# Side-chain replacements in a minibinder against a DUF4871 protein

A histidine, the only one in the target sequence, sits where a short helix gives way to a loop bearing two leucines and two aspartates. This stretch of a DUF4871 domain-containing protein from Micromonospora was the site for a 71-residue minibinder. All structures and binding effects described here were computed, and none was measured.

Target sequence: MPSSPAASPPVPAFQQSLPGSARRECVAVPGDATLVRSGDFIAGDFVEYRRQWHPDLGPDLGKLFWLPARPQLNAALTVTATSGGRTETYSAGSLATNDAGQAMYPSGIPLPAAGTWKLVAQAGDGWGCFELTLL

Starting binder: SYLKKLLEIMKDMLLDIAEVIRDLKAQLAAAGPGDTEERARLQREIAKYKKEFKKLYKAYKEFQREYEAQQ

Backbone model:
Amino acid sequence: MPSSPAASPPVPAFQQSLPGSARRECVAVPGDATLVRSGDFIAGDFVEYRRQWHPDLGPDLGKLFWLPARPQLNAALTVTATSGGRTETYSAGSLATNDAGQAMYPSGIPLPAAGTWKLVAQAGDGWGCFELTLL
Amino acid sequence: SYLKKLLEIMKDMLLDIAEVIRDLKAQLAAAGPGDTEERARLQREIAKYKKEFKKLYKAYKEFQREYEAQQ
Repeated sequence: MPSSPAASPPVPAFQQSLPGSARRECVAVPGDATLVRSGDFIAGDFVEYRRQWHPDLGPDLGKLFWLPARPQLNAALTVTATSGGRTETYSAGSLATNDAGQAMYPSGIPLPAAGTWKLVAQAGDGWGCFELTLL
Repeated sequence: SYLKKLLEIMKDMLLDIAEVIRDLKAQLAAAGPGDTEERARLQREIAKYKKEFKKLYKAYKEFQREYEAQQ
């Protein structure tokens, strides 16, 4: 499946649609949190993600899901992760349905190193930012 | 499907091995530099479990590709 060419038209719309696009206020993910809401997304499972995250052994084992916190987010999701000037971009594709029937975006988020990562989730005009510290 | 359930079981096994490796690395970090025999034992155990992990991970990725090809 060619996933790359369709991935990026929302970046200008994302910047234009965010109130105060220069705001970098992210919600910190507590070390024991399963779910965290920021803006238009509820993200998780962060406890399980930390258990799955082994970048040296199996880099693609860490997964997060993203629940739309408001109805009608029907665009593809992109997650942009930054830490210390490093940027990674992950595409989750279109909204899916989990085994419990909930609409959600599944995503592999193979963060490459320890540190404090700002994770910006974007789908259409939907936005959320999460600050995740990995040790 | 059976293949999807197999992949879930294999991922759980991978994560169990990874936790063992993490615990062994913590023990190695806590061992003093003069504890030569203990450090060597821990290094051998870490290498053993890394090898087991890599073998299972390769198999996991092969089954994952097969599952995706059936979709």

In the starting model, binder helix 1 lay against target R51, Q52, H54, L57 and L61, while helix 2 followed the target loop from L57 to L61. Each mutant was made from the working design, meaning the best binder up to that point. All replacements were in the binder.

## 1. D12E+K50W

Binder D12, on helix 1, grazed target R51, and K50, on helix 2, rested against target L57. Together, the replacements greatly worsened predicted binding, and the starting binder remained the working design. No reliable complex emerged, and this mutant alone could not show which change was responsible.

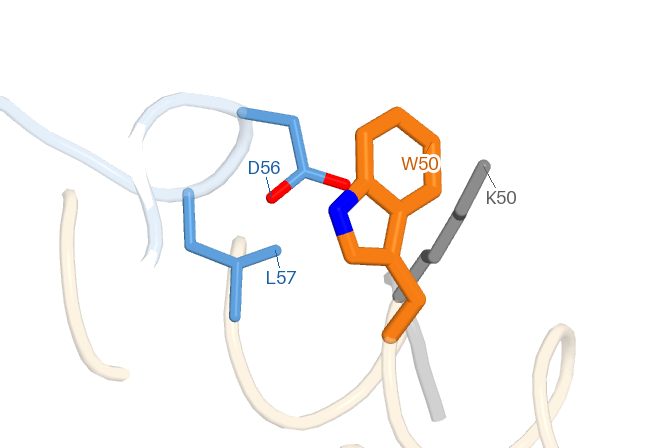
K50W near target D56 and L57, with the old side chain in gray, the new one in orange and target residues in blue. Dashes in these pictures mark polar contacts in a single prediction; a bond that most other predictions lack is treated as absent in the text.

## 2. D12E

Here the aspartate that grazed target R51 was lengthened with no other change. Once D12E was in the sequence, predicted affinity was higher, and this became the working design. E12 formed a salt bridge with R51, despite lying near the like charge of target E48. The extra methylene probably brought the carboxylate within reach of the arginine. The result also pointed to K50W as the harmful part of mutant 1.

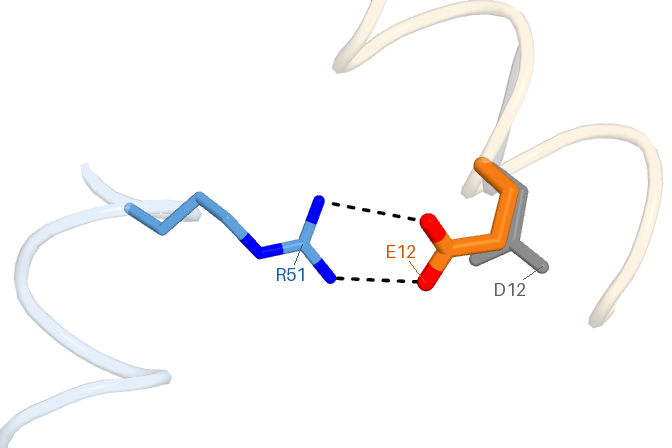
D12E beside target R51.

## 3. K11M+Y57D

Binder K11 lay against target Q52 and L61 and hydrogen-bonded to the L61 backbone. Y57, on helix 2, covered target G58, P59 and L61 and hydrogen-bonded to the D60 backbone. The pair yielded a binder predicted to grip far less firmly, and it was dropped. Its placement was uncertain. Methionine cannot donate lysine's hydrogen bond, and aspartate would put an acid near target D60 in place of a ring, so either could have hurt.

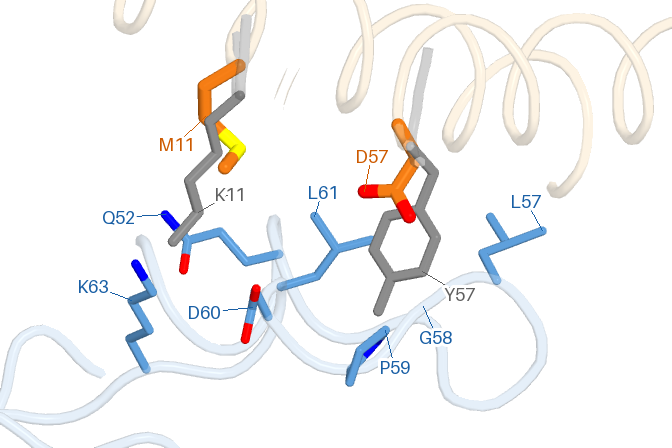
K11M+Y57D with target Q52, the L57 to L61 loop and K63.

## 4. R22D+F63V

Binder R22, on helix 1, brushed target W53 and H54, while F63, on helix 2, had no lasting target contact. In this mutant, modelled recognition of the target was better, and both replacements were carried forward. D22 hydrogen-bonded to H54, and binder K25 gained a salt bridge with target D56. V63 stayed off the interface. A short hydrogen-bond acceptor facing the histidine seemed the likelier cause, although neither replacement was tested alone.

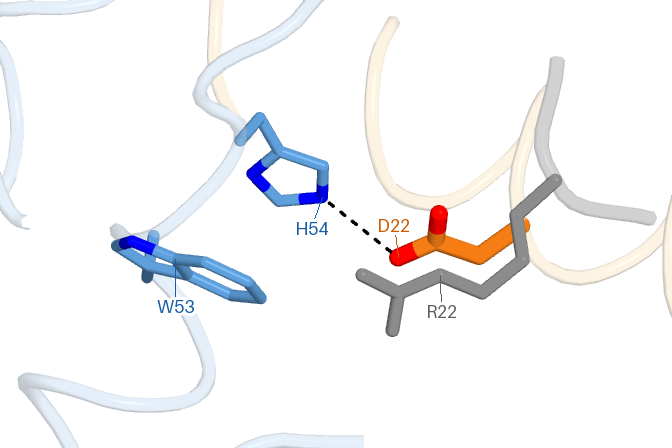
R22D beside target W53 and H54.

## 5. A18K+D22H

Binder A18 and D22, a turn apart on helix 1, both met target H54, one through packing and the other through a hydrogen bond. When A18K+D22H was introduced, the predicted complex was much weaker, and the working design stood. No dependable binding mode was found. Lysine may have crowded H54 while position 22 lost the carboxylate that had engaged it.

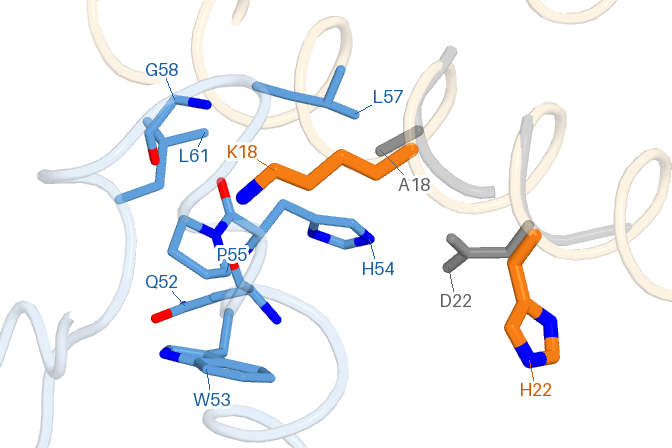
A18K+D22H laid onto the working design's pose, with target residues including Q52, H54 and L57.

## 6. D22Y+F53H

Binder D22 hydrogen-bonded to target H54, and F53, on helix 2, lay over target L57 and G58. In silico, the two replacements lowered affinity sharply, and neither was kept. The binder had no well-defined position. Tyrosine may have been too bulky beside H54, and histidine too polar for the leucine surface.

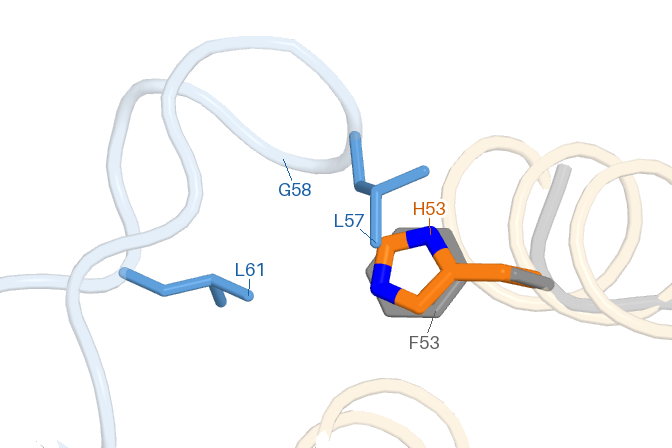
F53H superimposed on the working design's pose, near target L57, G58 and L61.

## 7. L15Y+F53V

Binder L15, on helix 1, leaned on target R51 and Q52, while F53 covered target L57 and G58. This combination made computed binding much worse and was set aside. With no trustworthy complex to inspect, a plausible reading was a size mismatch: too much side chain at 15, too little at 53, or both.

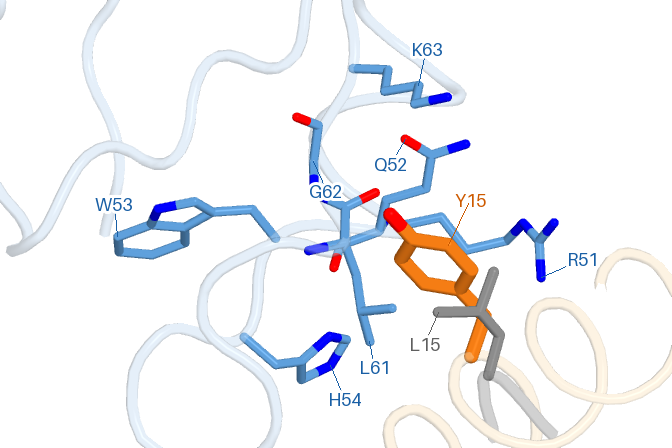
L15Y laid onto the working design's pose, with target residues including R51, Q52 and L61.

## 8. A59E

Binder A59, on helix 2, made no persistent contact with the target. With A59E in the sequence, predicted affinity was about the same, and the working design kept its alanine. E59 did not engage the target either, which probably explained why the added charge mattered so little.

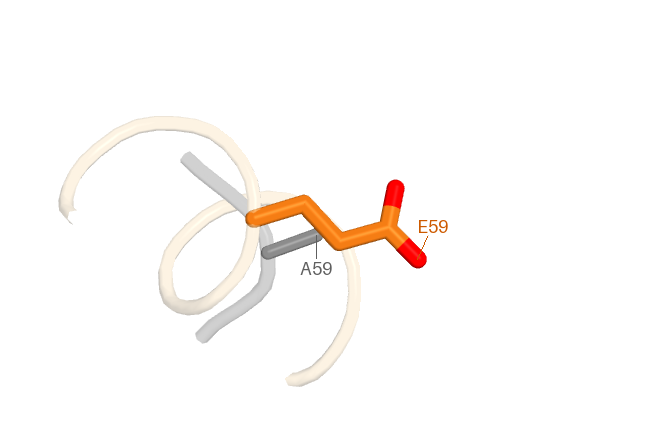
A59E, with no target residue close enough to be drawn.

## 9. A18S+D22A

The methyl group of binder A18 sat against target H54, and D22 hydrogen-bonded to the same residue. A18S+D22A gave a binder expected to hold the target far less firmly, and it was not retained. It could not be placed with confidence. Neither new side chain was large, so the loss of the hydrogen bond or added polarity at 18 seemed likelier than crowding.

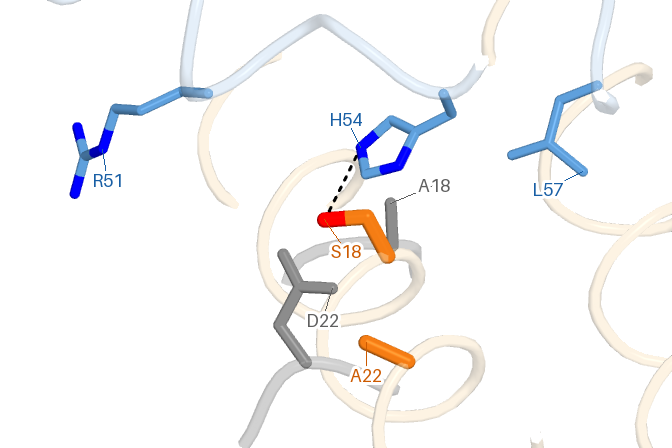
A18S+D22A near target R51, H54 and L57.

## 10. L15E

Binder L15 was nestled against R51 and Q52 on the target helix. In the L15E mutant, predicted recognition was far poorer, so leucine stayed. No convincing bound arrangement appeared. Although glutamate can pair with arginine, this position probably depended on nonpolar contact with the carbon stems of the two target side chains. A further acid near target E48 may also have been unfavorable.

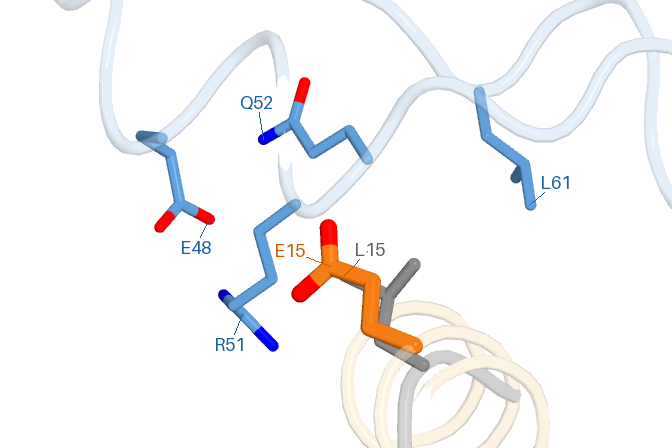
L15E superimposed on the working design's pose, with target E48, R51, Q52 and L61.

## 11. Y49H+K54A

Binder Y49 and K54 both sat on helix 2 without consistently touching the target. When the pair was introduced, the modelled complex was tighter, and this mutant became the working design. Neither H49 nor A54 made a stable target contact, so the contacts did not explain the gain, and neither replacement could be credited alone.

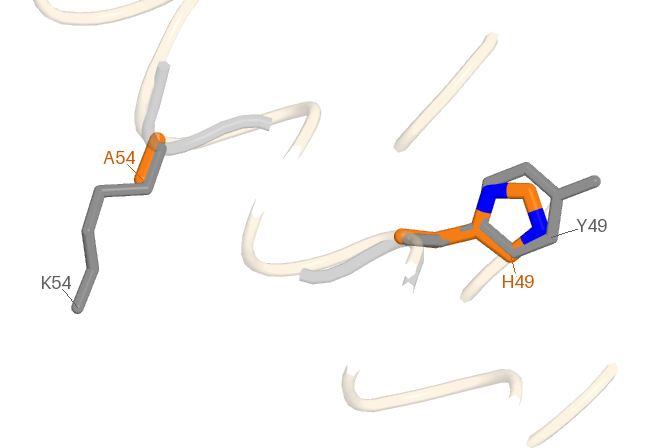
Y49H+K54A, with no target residue near enough to be shown.

## 12. L14T+F53S

Binder L14, on helix 1, made glancing contact with target L61, and F53 rested on target L57 and G58. In silico, affinity fell steeply, and the working design was unchanged. The model settled on no clear complex. Both replacements made a hydrophobic side chain smaller and more polar, which may have uncovered the target's leucines or loosened the binder's own packing.

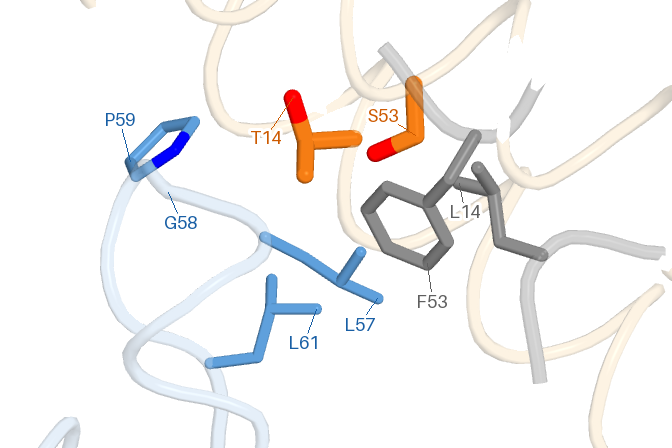
L14T+F53S with target L57, G58, P59 and L61.

## 13. A18L

Binder A18, tucked against target H54, was this time replaced alone. Leucine greatly worsened predicted binding and was not adopted. L18 still touched H54, but the binder shifted. Its K11 lost the contacts with target Q52 and L61, including the backbone hydrogen bond, while its K4 gained a salt bridge with target D99. The larger side chain probably acted as a wedge, displacing helix 1.

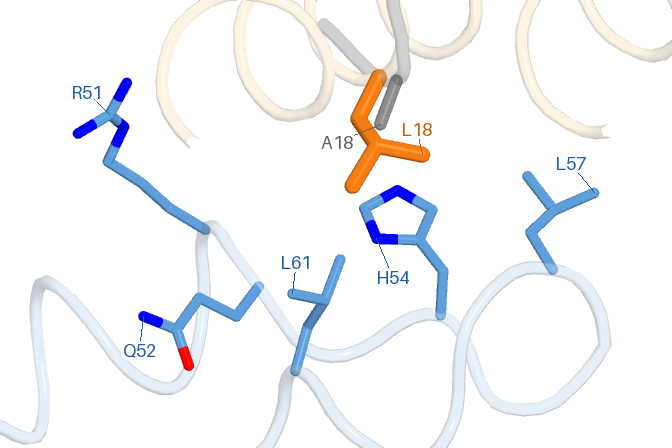
A18L among target R51, Q52, H54, L57 and L61.

## 14. K11F+E62K

Binder K11 touched target Q52 and L61 and donated a hydrogen bond to the L61 backbone, whereas E62, on helix 2, had no regular target partner. Once both replacements were present, computed affinity was much lower, and they were discarded. F11 kept the packing but not the hydrogen bond. Binder Y57 gained a hydrogen bond to the target D60 backbone, yet Y57 and Y60 came off target L61, and F53 came off target G58. The ring at 11 may have unsettled the fit around the loop, though its effect was not isolated.

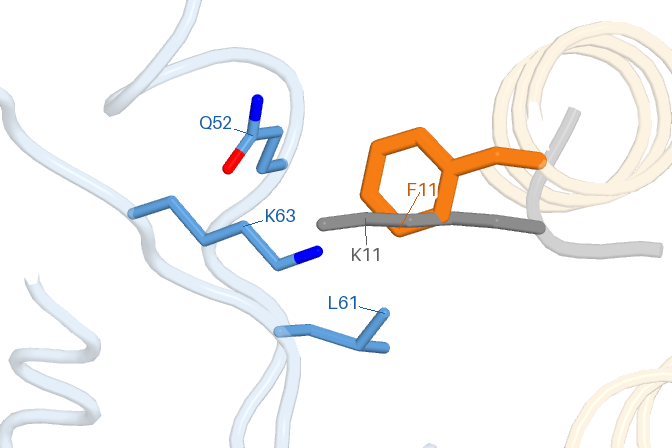
K11F near target Q52, L61 and K63.

## 15. A18V+F53L

Binder A18 met target H54, and F53 spanned target L57 and G58. Exchanging both for other nonpolar residues yielded a binder predicted to grip much less firmly, so the working design stood. No reliable placement was obtained. Hydrophobicity alone was apparently insufficient: branched valine may have crowded the histidine, or leucine may have fitted the loop less well than a flat ring.

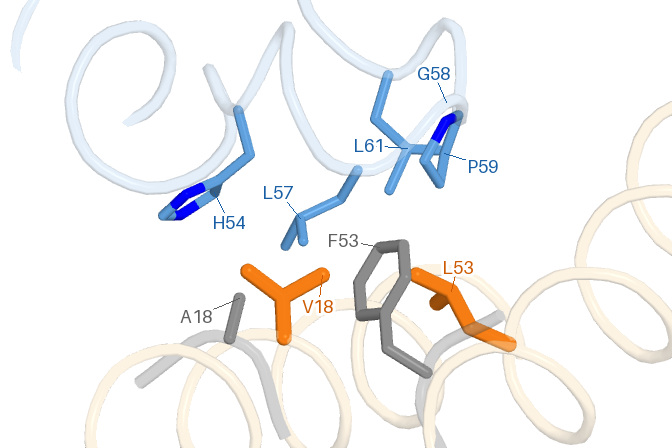
A18V+F53L with target H54, L57, G58, P59 and L61.

## 16. K11N+L15F

Binder K11 engaged target Q52 and L61, and L15, a turn along helix 1, lay on target R51 and Q52. In this mutant, modelled recognition was far poorer, and neither replacement was kept. The binder moved, leaving N11 skimming target M1 and P2, and F15 against target M1, R51 and Q52. Binder K50 gained a salt bridge with target D56, but E12 lost its bridge to R51, and F53 and Y60 left target G58 and L61, respectively. Asparagine may have been too short to reach the loop, or phenylalanine too large for the original fit.

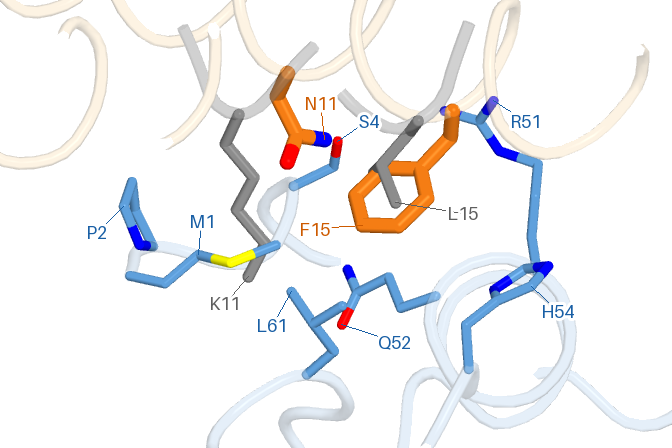
K11N+L15F with target residues including M1, P2, R51, Q52 and L61.

## The final design and what the target wants

The best design overall was mutant 11, which carried D12E+R22D+Y49H+K54A+F63V relative to the start. It was predicted to bind far better than the starting binder, with a confidently modelled interface.

Final binder: SYLKKLLEIMKEMLLDIAEVIDDLKAQLAAAGPGDTEERARLQREIAKHKKEFAKLYKAYKEVQREYEAQQ

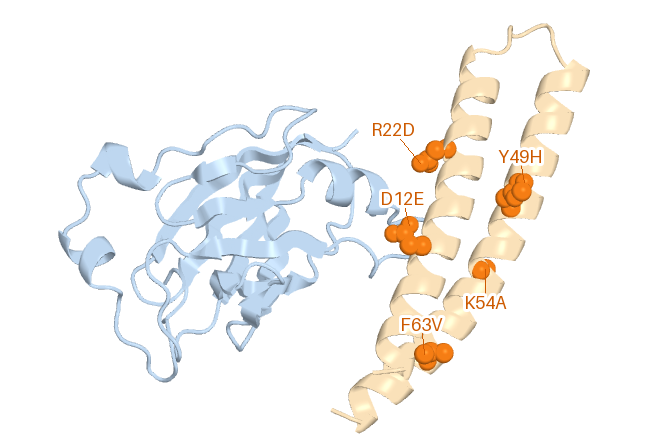
The whole final complex, with the target in pale blue, the binder in pale orange and side chains that differ from the start as orange spheres.

On binder helix 1, the predictions favored lysine at 11 to reach the target L61 backbone, leucine at 15 against target R51 and Q52, and a small alanine at 18 against target H54. Around these, they favored glutamate at 12 for R51 and, less certainly, aspartate at 22 for H54. Binder I21 on target L57 and K25 on target D56 completed this face but were never varied.

On helix 2, the favored designs kept K50 against target L57 and laid the aromatic rings of F53, Y57 and Y60 over the target's L57 to L61 loop, with binder K61 paired to target D60. The evidence for F53 and Y57 came only from double mutants, and Y60 and K61 were untested.

The predictions argued most directly against an acid at 15, a bulky residue at 18 and tryptophan at 50. Every mutant that gave up K11, D22, F53 or Y57 also fared far worse, though always alongside a second change. Overall, they favored keeping the close-fitting center intact and adjusting the reach and charge of polar side chains at its rim.